# Minibinder variants against small ribosomal subunit protein eS24

The target is small ribosomal subunit protein eS24 from Thermoprotei.

Target sequence: MSEEYELELIQDVKNSLIGRRELKVLIHHLGKGTPARYELRRKISDMLKVPLETVYVRLIKTDYGTGRSIAKIHIYDNAERALSIEPAHIIKRNTPKESGENEQST

Starting binder sequence: SMSMQVVNLVDNFIEDNEEELPGEVRRLRRVNRRFRRVVRKGERRYARRIIRLMRRIIRILRRIRKKLEHPGQASITIEKSQKVIARLQQ

Structure prediction before any mutation:
Amino acid sequence: MSEEYELELIQDVKNSLIGRRELKVLIHHLGKGTPARYELRRKISDMLKVPLETVYVRLIKTDYGTGRSIAKIHIYDNAERALSIEPAHIIKRNTPKESGENEQST
Amino acid sequence: SMSMQVVNLVDNFIEDNEEELPGEVRRLRRVNRRFRRVVRKGERRYARRIIRLMRRIIRILRRIRKKLEHPGQASITIEKSQKVIARLQQ
Repeated sequence: MSEEYELELIQDVKNSLIGRRELKVLIHHLGKGTPARYELRRKISDMLKVPLETVYVRLIKTDYGTGRSIAKIHIYDNAERALSIEPAHIIKRNTPKESGENEQST
Repeated sequence: SMSMQVVNLVDNFIEDNEEELPGEVRRLRRVNRRFRRVVRKGERRYARRIIRLMRRIIRILRRIRKKLEHPGQASITIEKSQKVIARLQQ
């Protein structure tokens, strides 16, 4: 069953000196758990028609007991820009896990 | 204004790095709050004070940059600050 999250873009600011968009997104996840970073990255990439490798989820803050979260997201002009600017720990958080347990699903 | 662009770049740097380097960015945040207030009063009227505050910001950023694995954001912010100082001294 696909998970459906309602997203509301509450801030979208272009930082032209750095070459990125700085987003705040409100997520309504109606009795479901907090969205995974990978799922949010894909949904933002699809919704805004930007390459997945330019999208970085900085923070997801969940409001206890309400089914709502706020995500801070950076979208860079291109992947090279992202890798030169985005802090290394954020890049690691947005990189697929190395556990590998289900990466070979068919 | 050009000085407000520096204020905003520094704020972005603080937000991006406060989780990993909270102690290092604390002094930078304090100086940037004062800097923002002076810039709002008038960039040309308070140019000398603005230059002094930007030089302090640059010194702090250089120290933090030495601790960063990816120093690009700090370097961009330092470079912009230096350009604004040069413009204000003309």

All structures and outcomes are computed rather than measured, so each statement about binding is a prediction.

## Helix 1 and the supporting scaffold

The first candidate carries E20S in binder helix 1, and its predicted affinity is about that of the starting design, the initial reference. Glu20 rests against target His89, which the shorter serine only grazes. This contact appears to contribute little, and Glu20 stays.

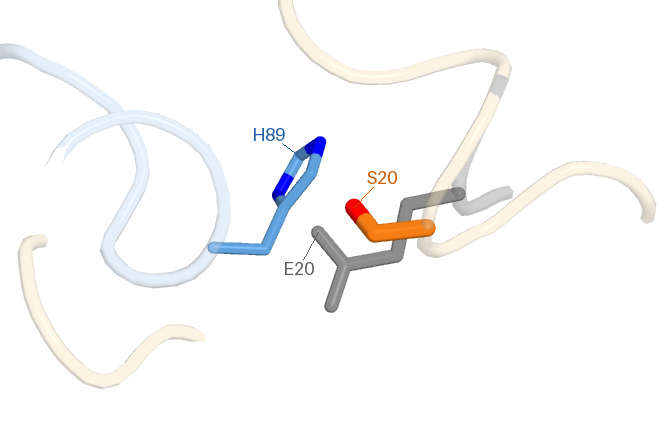
E20S beside target His89, with the old side chain in gray, the new one in orange and the target in blue. Dashes in these pictures mark polar contacts in a single prediction; the text goes by what most predictions agree on, which may be fewer bonds.

N17A, in the same helix, is predicted to bind worse and is set aside. Binder Asn17 only brushes target Arg58 and Pro87, yet the alanine variant cannot be placed reliably on the target. Such light contacts do not explain the loss.

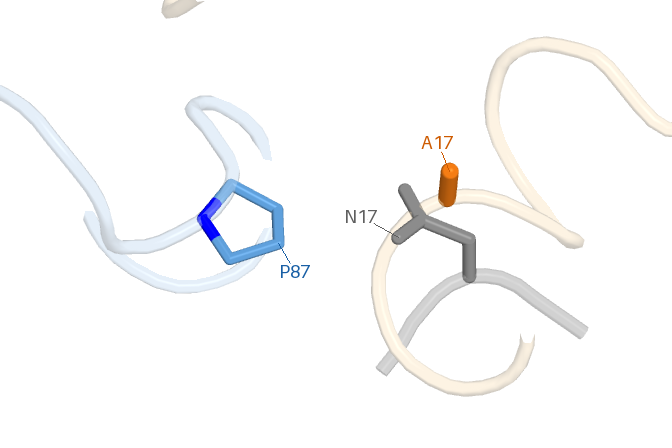
N17A with target Pro87.

With M54L in helix 3, the modelled interface is essentially unchanged. Neither hydrophobic side chain makes a lasting contact with the target, and the reference keeps Met54.

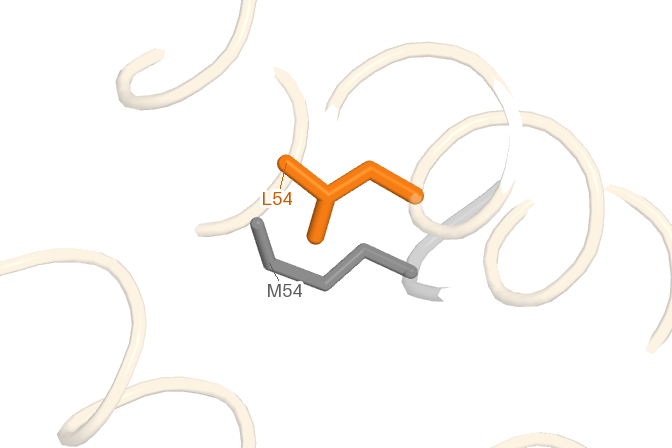
M54L, with no target residue close enough to draw.

D16Q, back in helix 1, leaves predicted affinity about level. Asp16 forms salt bridges with target Arg20 and Arg58, along with packing and a backbone hydrogen bond at Arg58. Glutamine gives up the salt bridges but keeps the other Arg58 contacts, hydrogen-bonds to Arg20 and lies against target Pro87. Elsewhere, binder Asn12 gains a hydrogen bond to target Arg20, and binder Gln73 reaches target Ile18. These gains may offset the lost charge. Asp16 is retained.

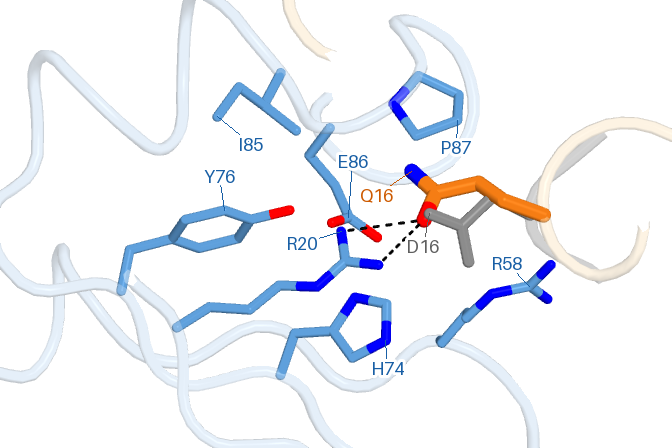
D16Q among target residues including Arg20, Arg58, Glu86 and Pro87.

Predicted affinity falls with D16I, which is not kept. The model finds no dependable binding arrangement for it. Unlike aspartate and glutamine, the branched, nonpolar isoleucine side chain cannot accept hydrogen bonds from the target arginines, which suggests that polarity matters more here than a full charge.

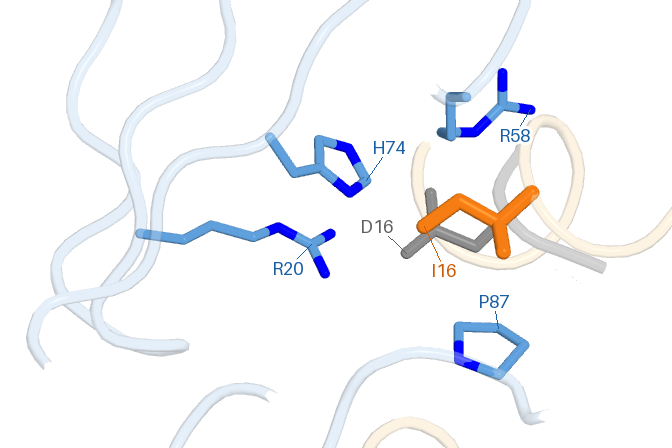
D16I with target Arg20, Arg58, His74 and Pro87.

The L9Y candidate is less likely to bind, by the model. Leu9, in helix 1, sits against the hydrophobic target pair Leu17 and Ile18, whereas with tyrosine the binder's placement becomes uncertain. A larger ring with a polar tip may fit this spot poorly, and Leu9 remains.

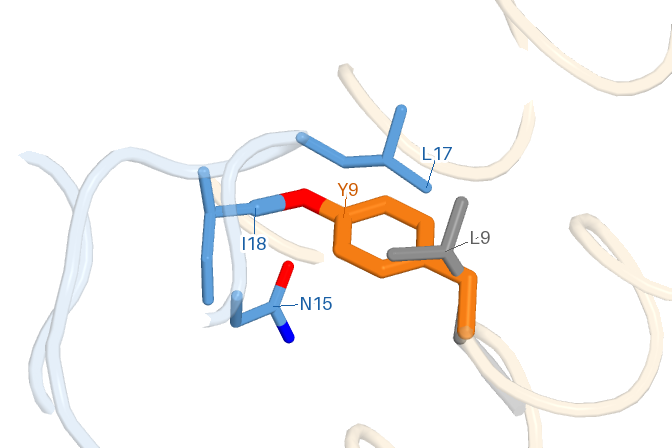
L9Y facing target Asn15, Leu17 and Ile18.

With N12A, one helical turn along, the modelled interface improves. Asn12 hydrogen-bonds to target Glu22, while alanine makes only glancing contact with target Asn15, Ile18 and Arg20. The gain comes despite the lost bond and a newly close approach of binder Asp16 to the like-charged target Glu86. Possibly the hydrogen bond does not repay the cost of stripping water from the amide, and alanine also favors a helix. This candidate becomes the reference.

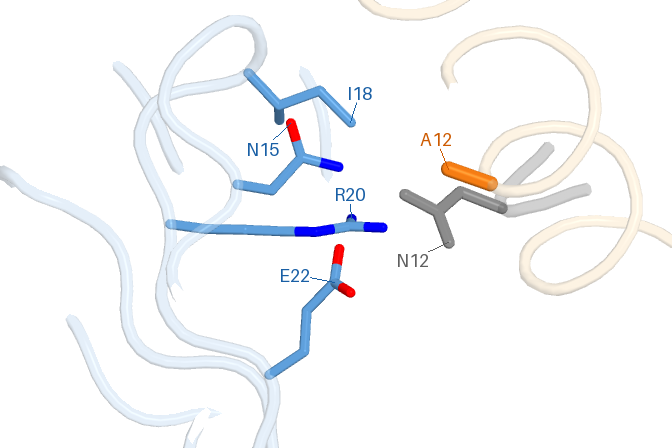
N12A with target Asn15, Ile18, Arg20 and Glu22.

## Helix 4, helix 2 and the interface edge

A86E in helix 4 makes no appreciable difference to predicted affinity. Binder position 86 has no persistent target partner with or without the added charge, so the mutation has little to act on and is not carried forward.

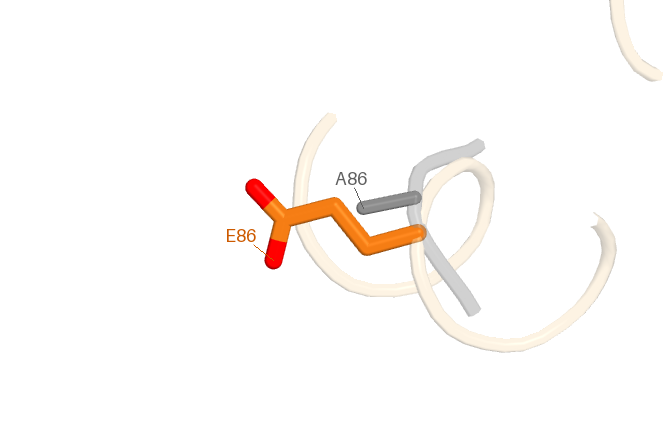
A86E, with no target residue in drawing range.

F35L in helix 2 is predicted to bind about as well as the reference. Neither the aromatic ring nor the smaller leucine engages the target consistently. Phe35 stays.

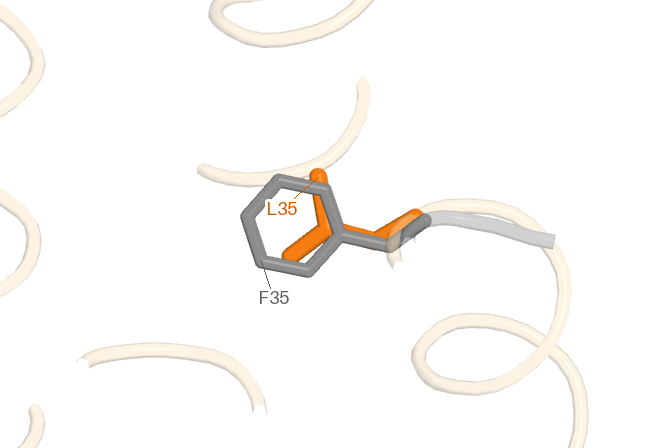
F35L, with no target residue near enough to show.

Predicted affinity rises with Q73H in helix 4. Gln73 leans on target Ile85, and histidine keeps that contact while also reaching target Ile18. Its flat ring plausibly covers the two isoleucines better than a flexible amide does. The reference now carries N12A+Q73H.

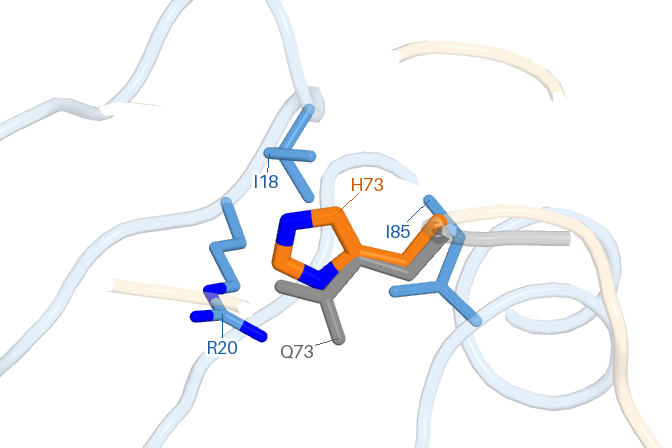
Q73H with target Ile18, Arg20 and Ile85.

E20A, in helix 1, is about as likely to bind as this reference, by the model. Alanine preserves the packing against target His89, although binder His70 loses its hydrogen bond to the backbone of target Glu86. As with serine, the charge at binder position 20 seems dispensable. The reference is unchanged.

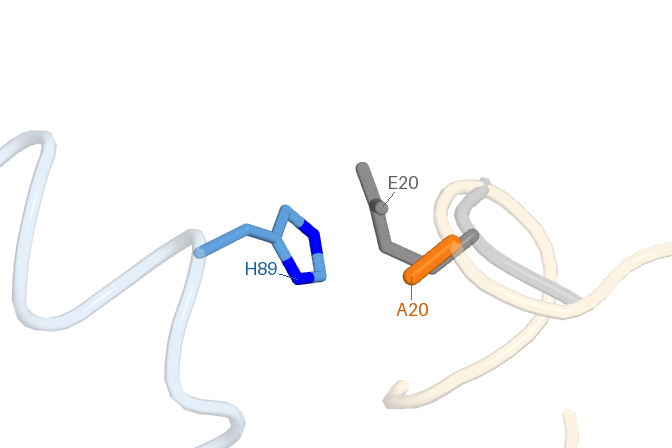
E20A beside target His89.

The modelled interface deteriorates sharply with I76Y in helix 4. In the reference, Ile76 lightly touches target Leu17, Arg81 and Ile85. Tyrosine presses against target Leu17 and Ile18 and hydrogen-bonds to the Leu17 backbone, and binder Gln5 also gains contact with Leu17. However, binder Glu15 loses its backbone hydrogen bond to target Arg58, binder Glu19 its salt bridge with target Arg93, and binder His70 its bond to the backbone of target Leu83. The bulky ring may win local contacts by shifting the rest of the binder. Ile76 is kept.

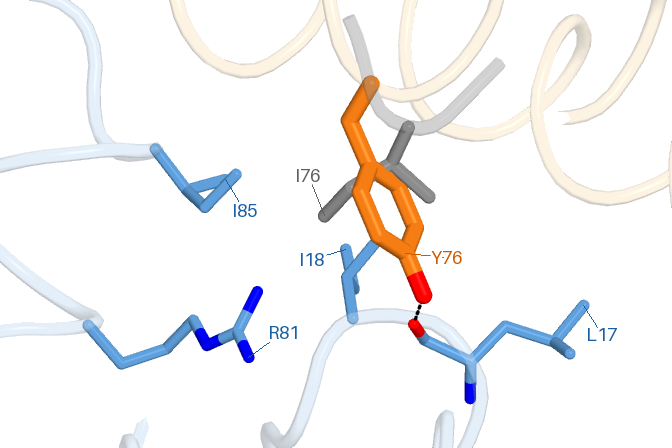
I76Y with target Leu17, Ile18, Arg81 and Ile85.

## The loop and adjoining helix 3

P71L, in the loop before helix 4, is predicted to bind much worse and is dropped. Proline and leucine both merely skim target Ser84, so the differences lie elsewhere. Binder Gln5 gains packing with target Leu17, and binder Glu20 a hydrogen bond to target His89. Lost are binder Glu15's backbone bond to target Arg58, binder Asp16's packing against target Pro87 and binder Glu19's salt bridge with target Arg93. The larger hydrophobic residue may alter the loop and the way helix 1 meets the target.

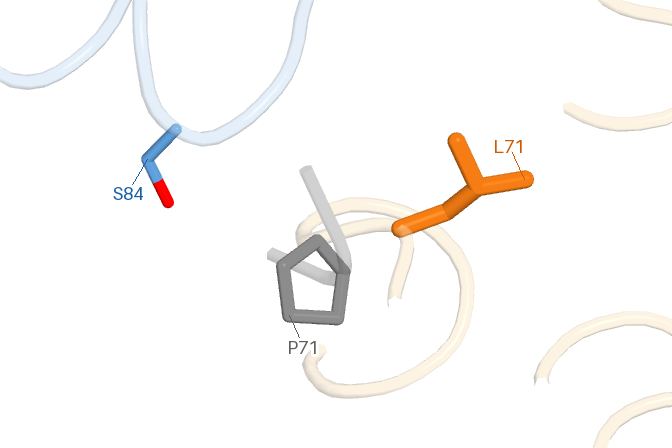
P71L next to target Ser84.

For P71S, predicted affinity holds roughly steady. Serine likewise skims target Ser84, while binder Gln5 gains contact with target Leu17 and binder Leu9 loses target Ile18. The leucine penalty therefore seems to reflect size or hydrophobicity more than the loss of proline's rigidity. Pro71 remains.

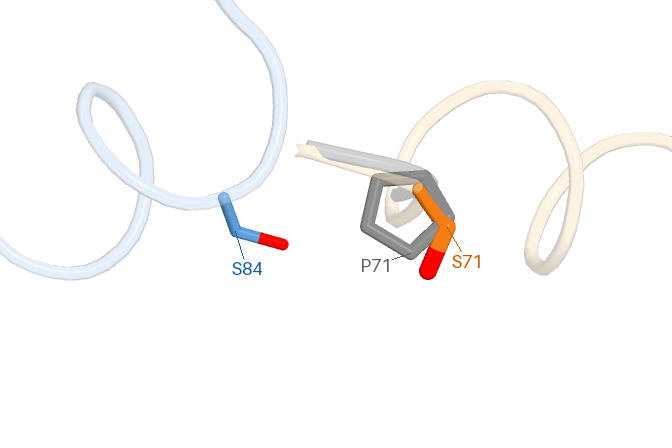
P71S next to target Ser84.

The charge reversal R63E in helix 3 leaves the modelled interface about as favorable as before. Neither side chain holds a target contact, and binder Leu9 again parts from target Ile18 at no evident cost. The mutation is not adopted.

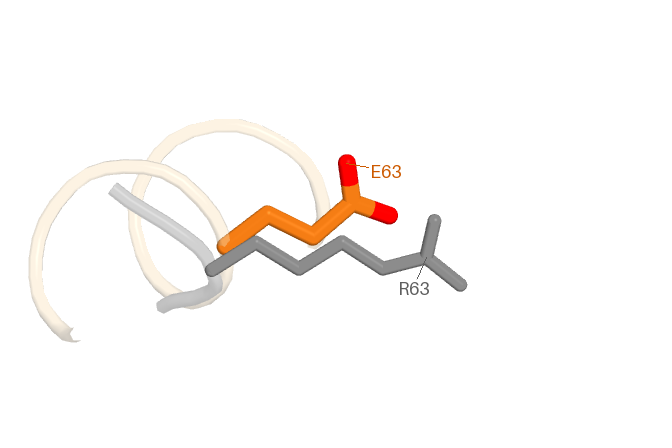
R63E, with no target residue close enough to appear.

H70F, in the loop, makes the candidate less likely to bind, by the model. His70 hydrogen-bonds to the backbone of target Leu83 and Glu86 and rests on target Ala88. Phenylalanine contacts Ala88 and target Ile91, but lacks the ring nitrogens needed for those bonds. Binder Gln5 gains target Leu17, while binder Leu9 loses target Ile18 and binder Glu15 its backbone bond to target Arg58. Extra packing apparently cannot replace the polar anchoring, and His70 stays.

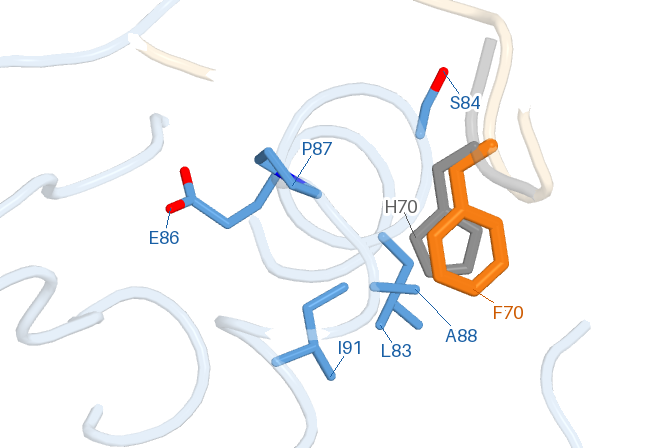
H70F among target residues including Leu83, Glu86, Ala88 and Ile91.

## The target-facing sides of helices 1 and 4

With N17L in helix 1, predicted affinity falls steeply. Binder Asn17 makes only a faint contact with target Pro87, and the leucine variant yields no trustworthy arrangement of the complex. Since alanine is also unfavorable, asparagine may support the local conformation or suit the polar surroundings, though the contacts do not establish this. Asn17 is retained.

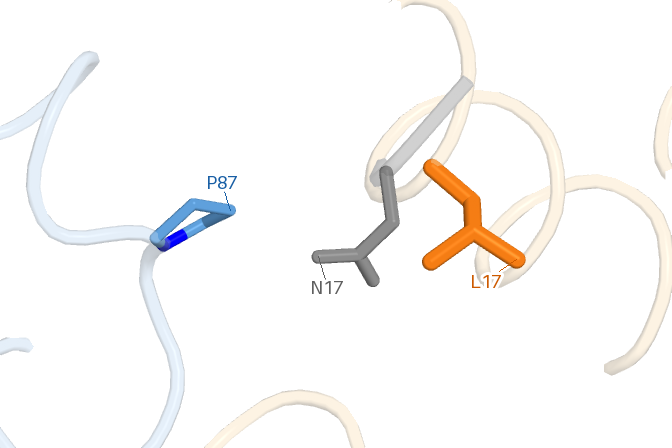
N17L with target Pro87.

K80F, in helix 4, is predicted to bind better. Lys80 has no stable target contact, whereas phenylalanine settles against target Leu17. Binder Leu9 loses target Ile18 but stays on Leu17. The ring probably helps by burying more of this hydrophobic patch, and the mutation joins the reference.

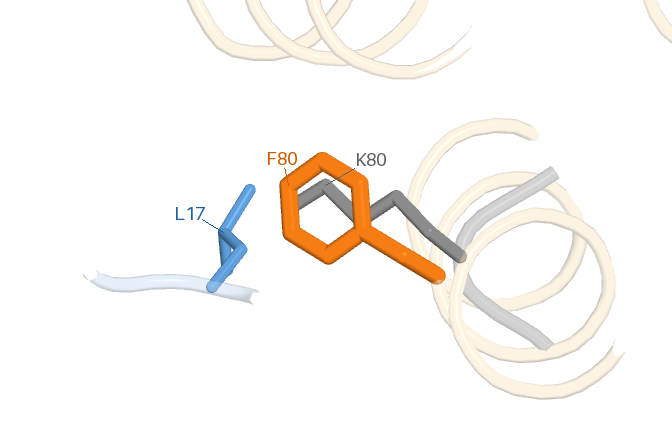
K80F beside target Leu17.

## The assembled interface

The best design is N12A+Q73H+K80F, which is predicted to bind far better than the starting design.

Final binder sequence: SMSMQVVNLVDAFIEDNEEELPGEVRRLRRVNRRFRRVVRKGERRYARRIIRLMRRIIRILRRIRKKLEHPGHASITIEFSQKVIARLQQ

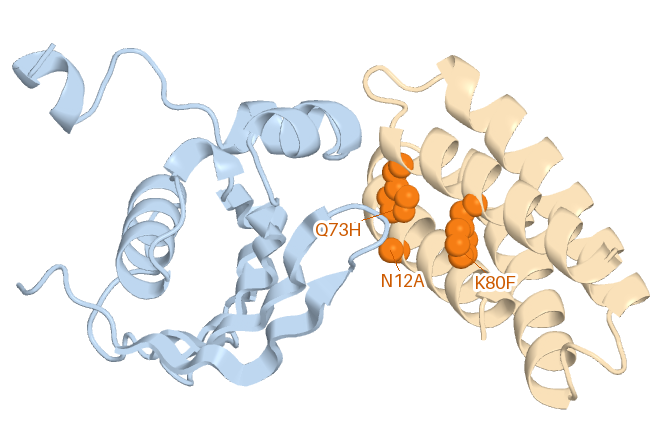
The whole final complex, with the target in pale blue, the binder in pale orange and the side chains changed by N12A+Q73H+K80F as orange spheres.

The predictions favor a binder that covers the target's hydrophobic Leu17, Ile18 and Ile85 with well-fitted side chains. Binder Gln5, Leu9 and Phe80 meet target Leu17, binder Ile76 meets target Ile18, and binder His73 spans both isoleucines. Rings suit binder positions 73 and 80, aliphatic residues suit 9 and 76, and a small alanine is preferred to asparagine at 12.

Polar contacts complete the site. Binder position 16 favors a hydrogen-bond acceptor, aspartate or glutamine, facing target Arg20 and Arg58, and position 70 favors a histidine that bonds to the target backbone. Binder Glu15 and Glu19 pair with target Lys72 and Arg93, although neither is varied here. Binder Asn17 is worth preserving despite its sparse contacts, while positions 20, 35, 54, 63 and 86 tolerate the mutations tried.

In the binder, the predictions argue against tyrosine at 9 or 76, nonpolar replacements at 16, 17 or 70, and leucine at 71. They also caution against bulk that adds local packing at the expense of hydrogen bonds and salt bridges elsewhere in the interface.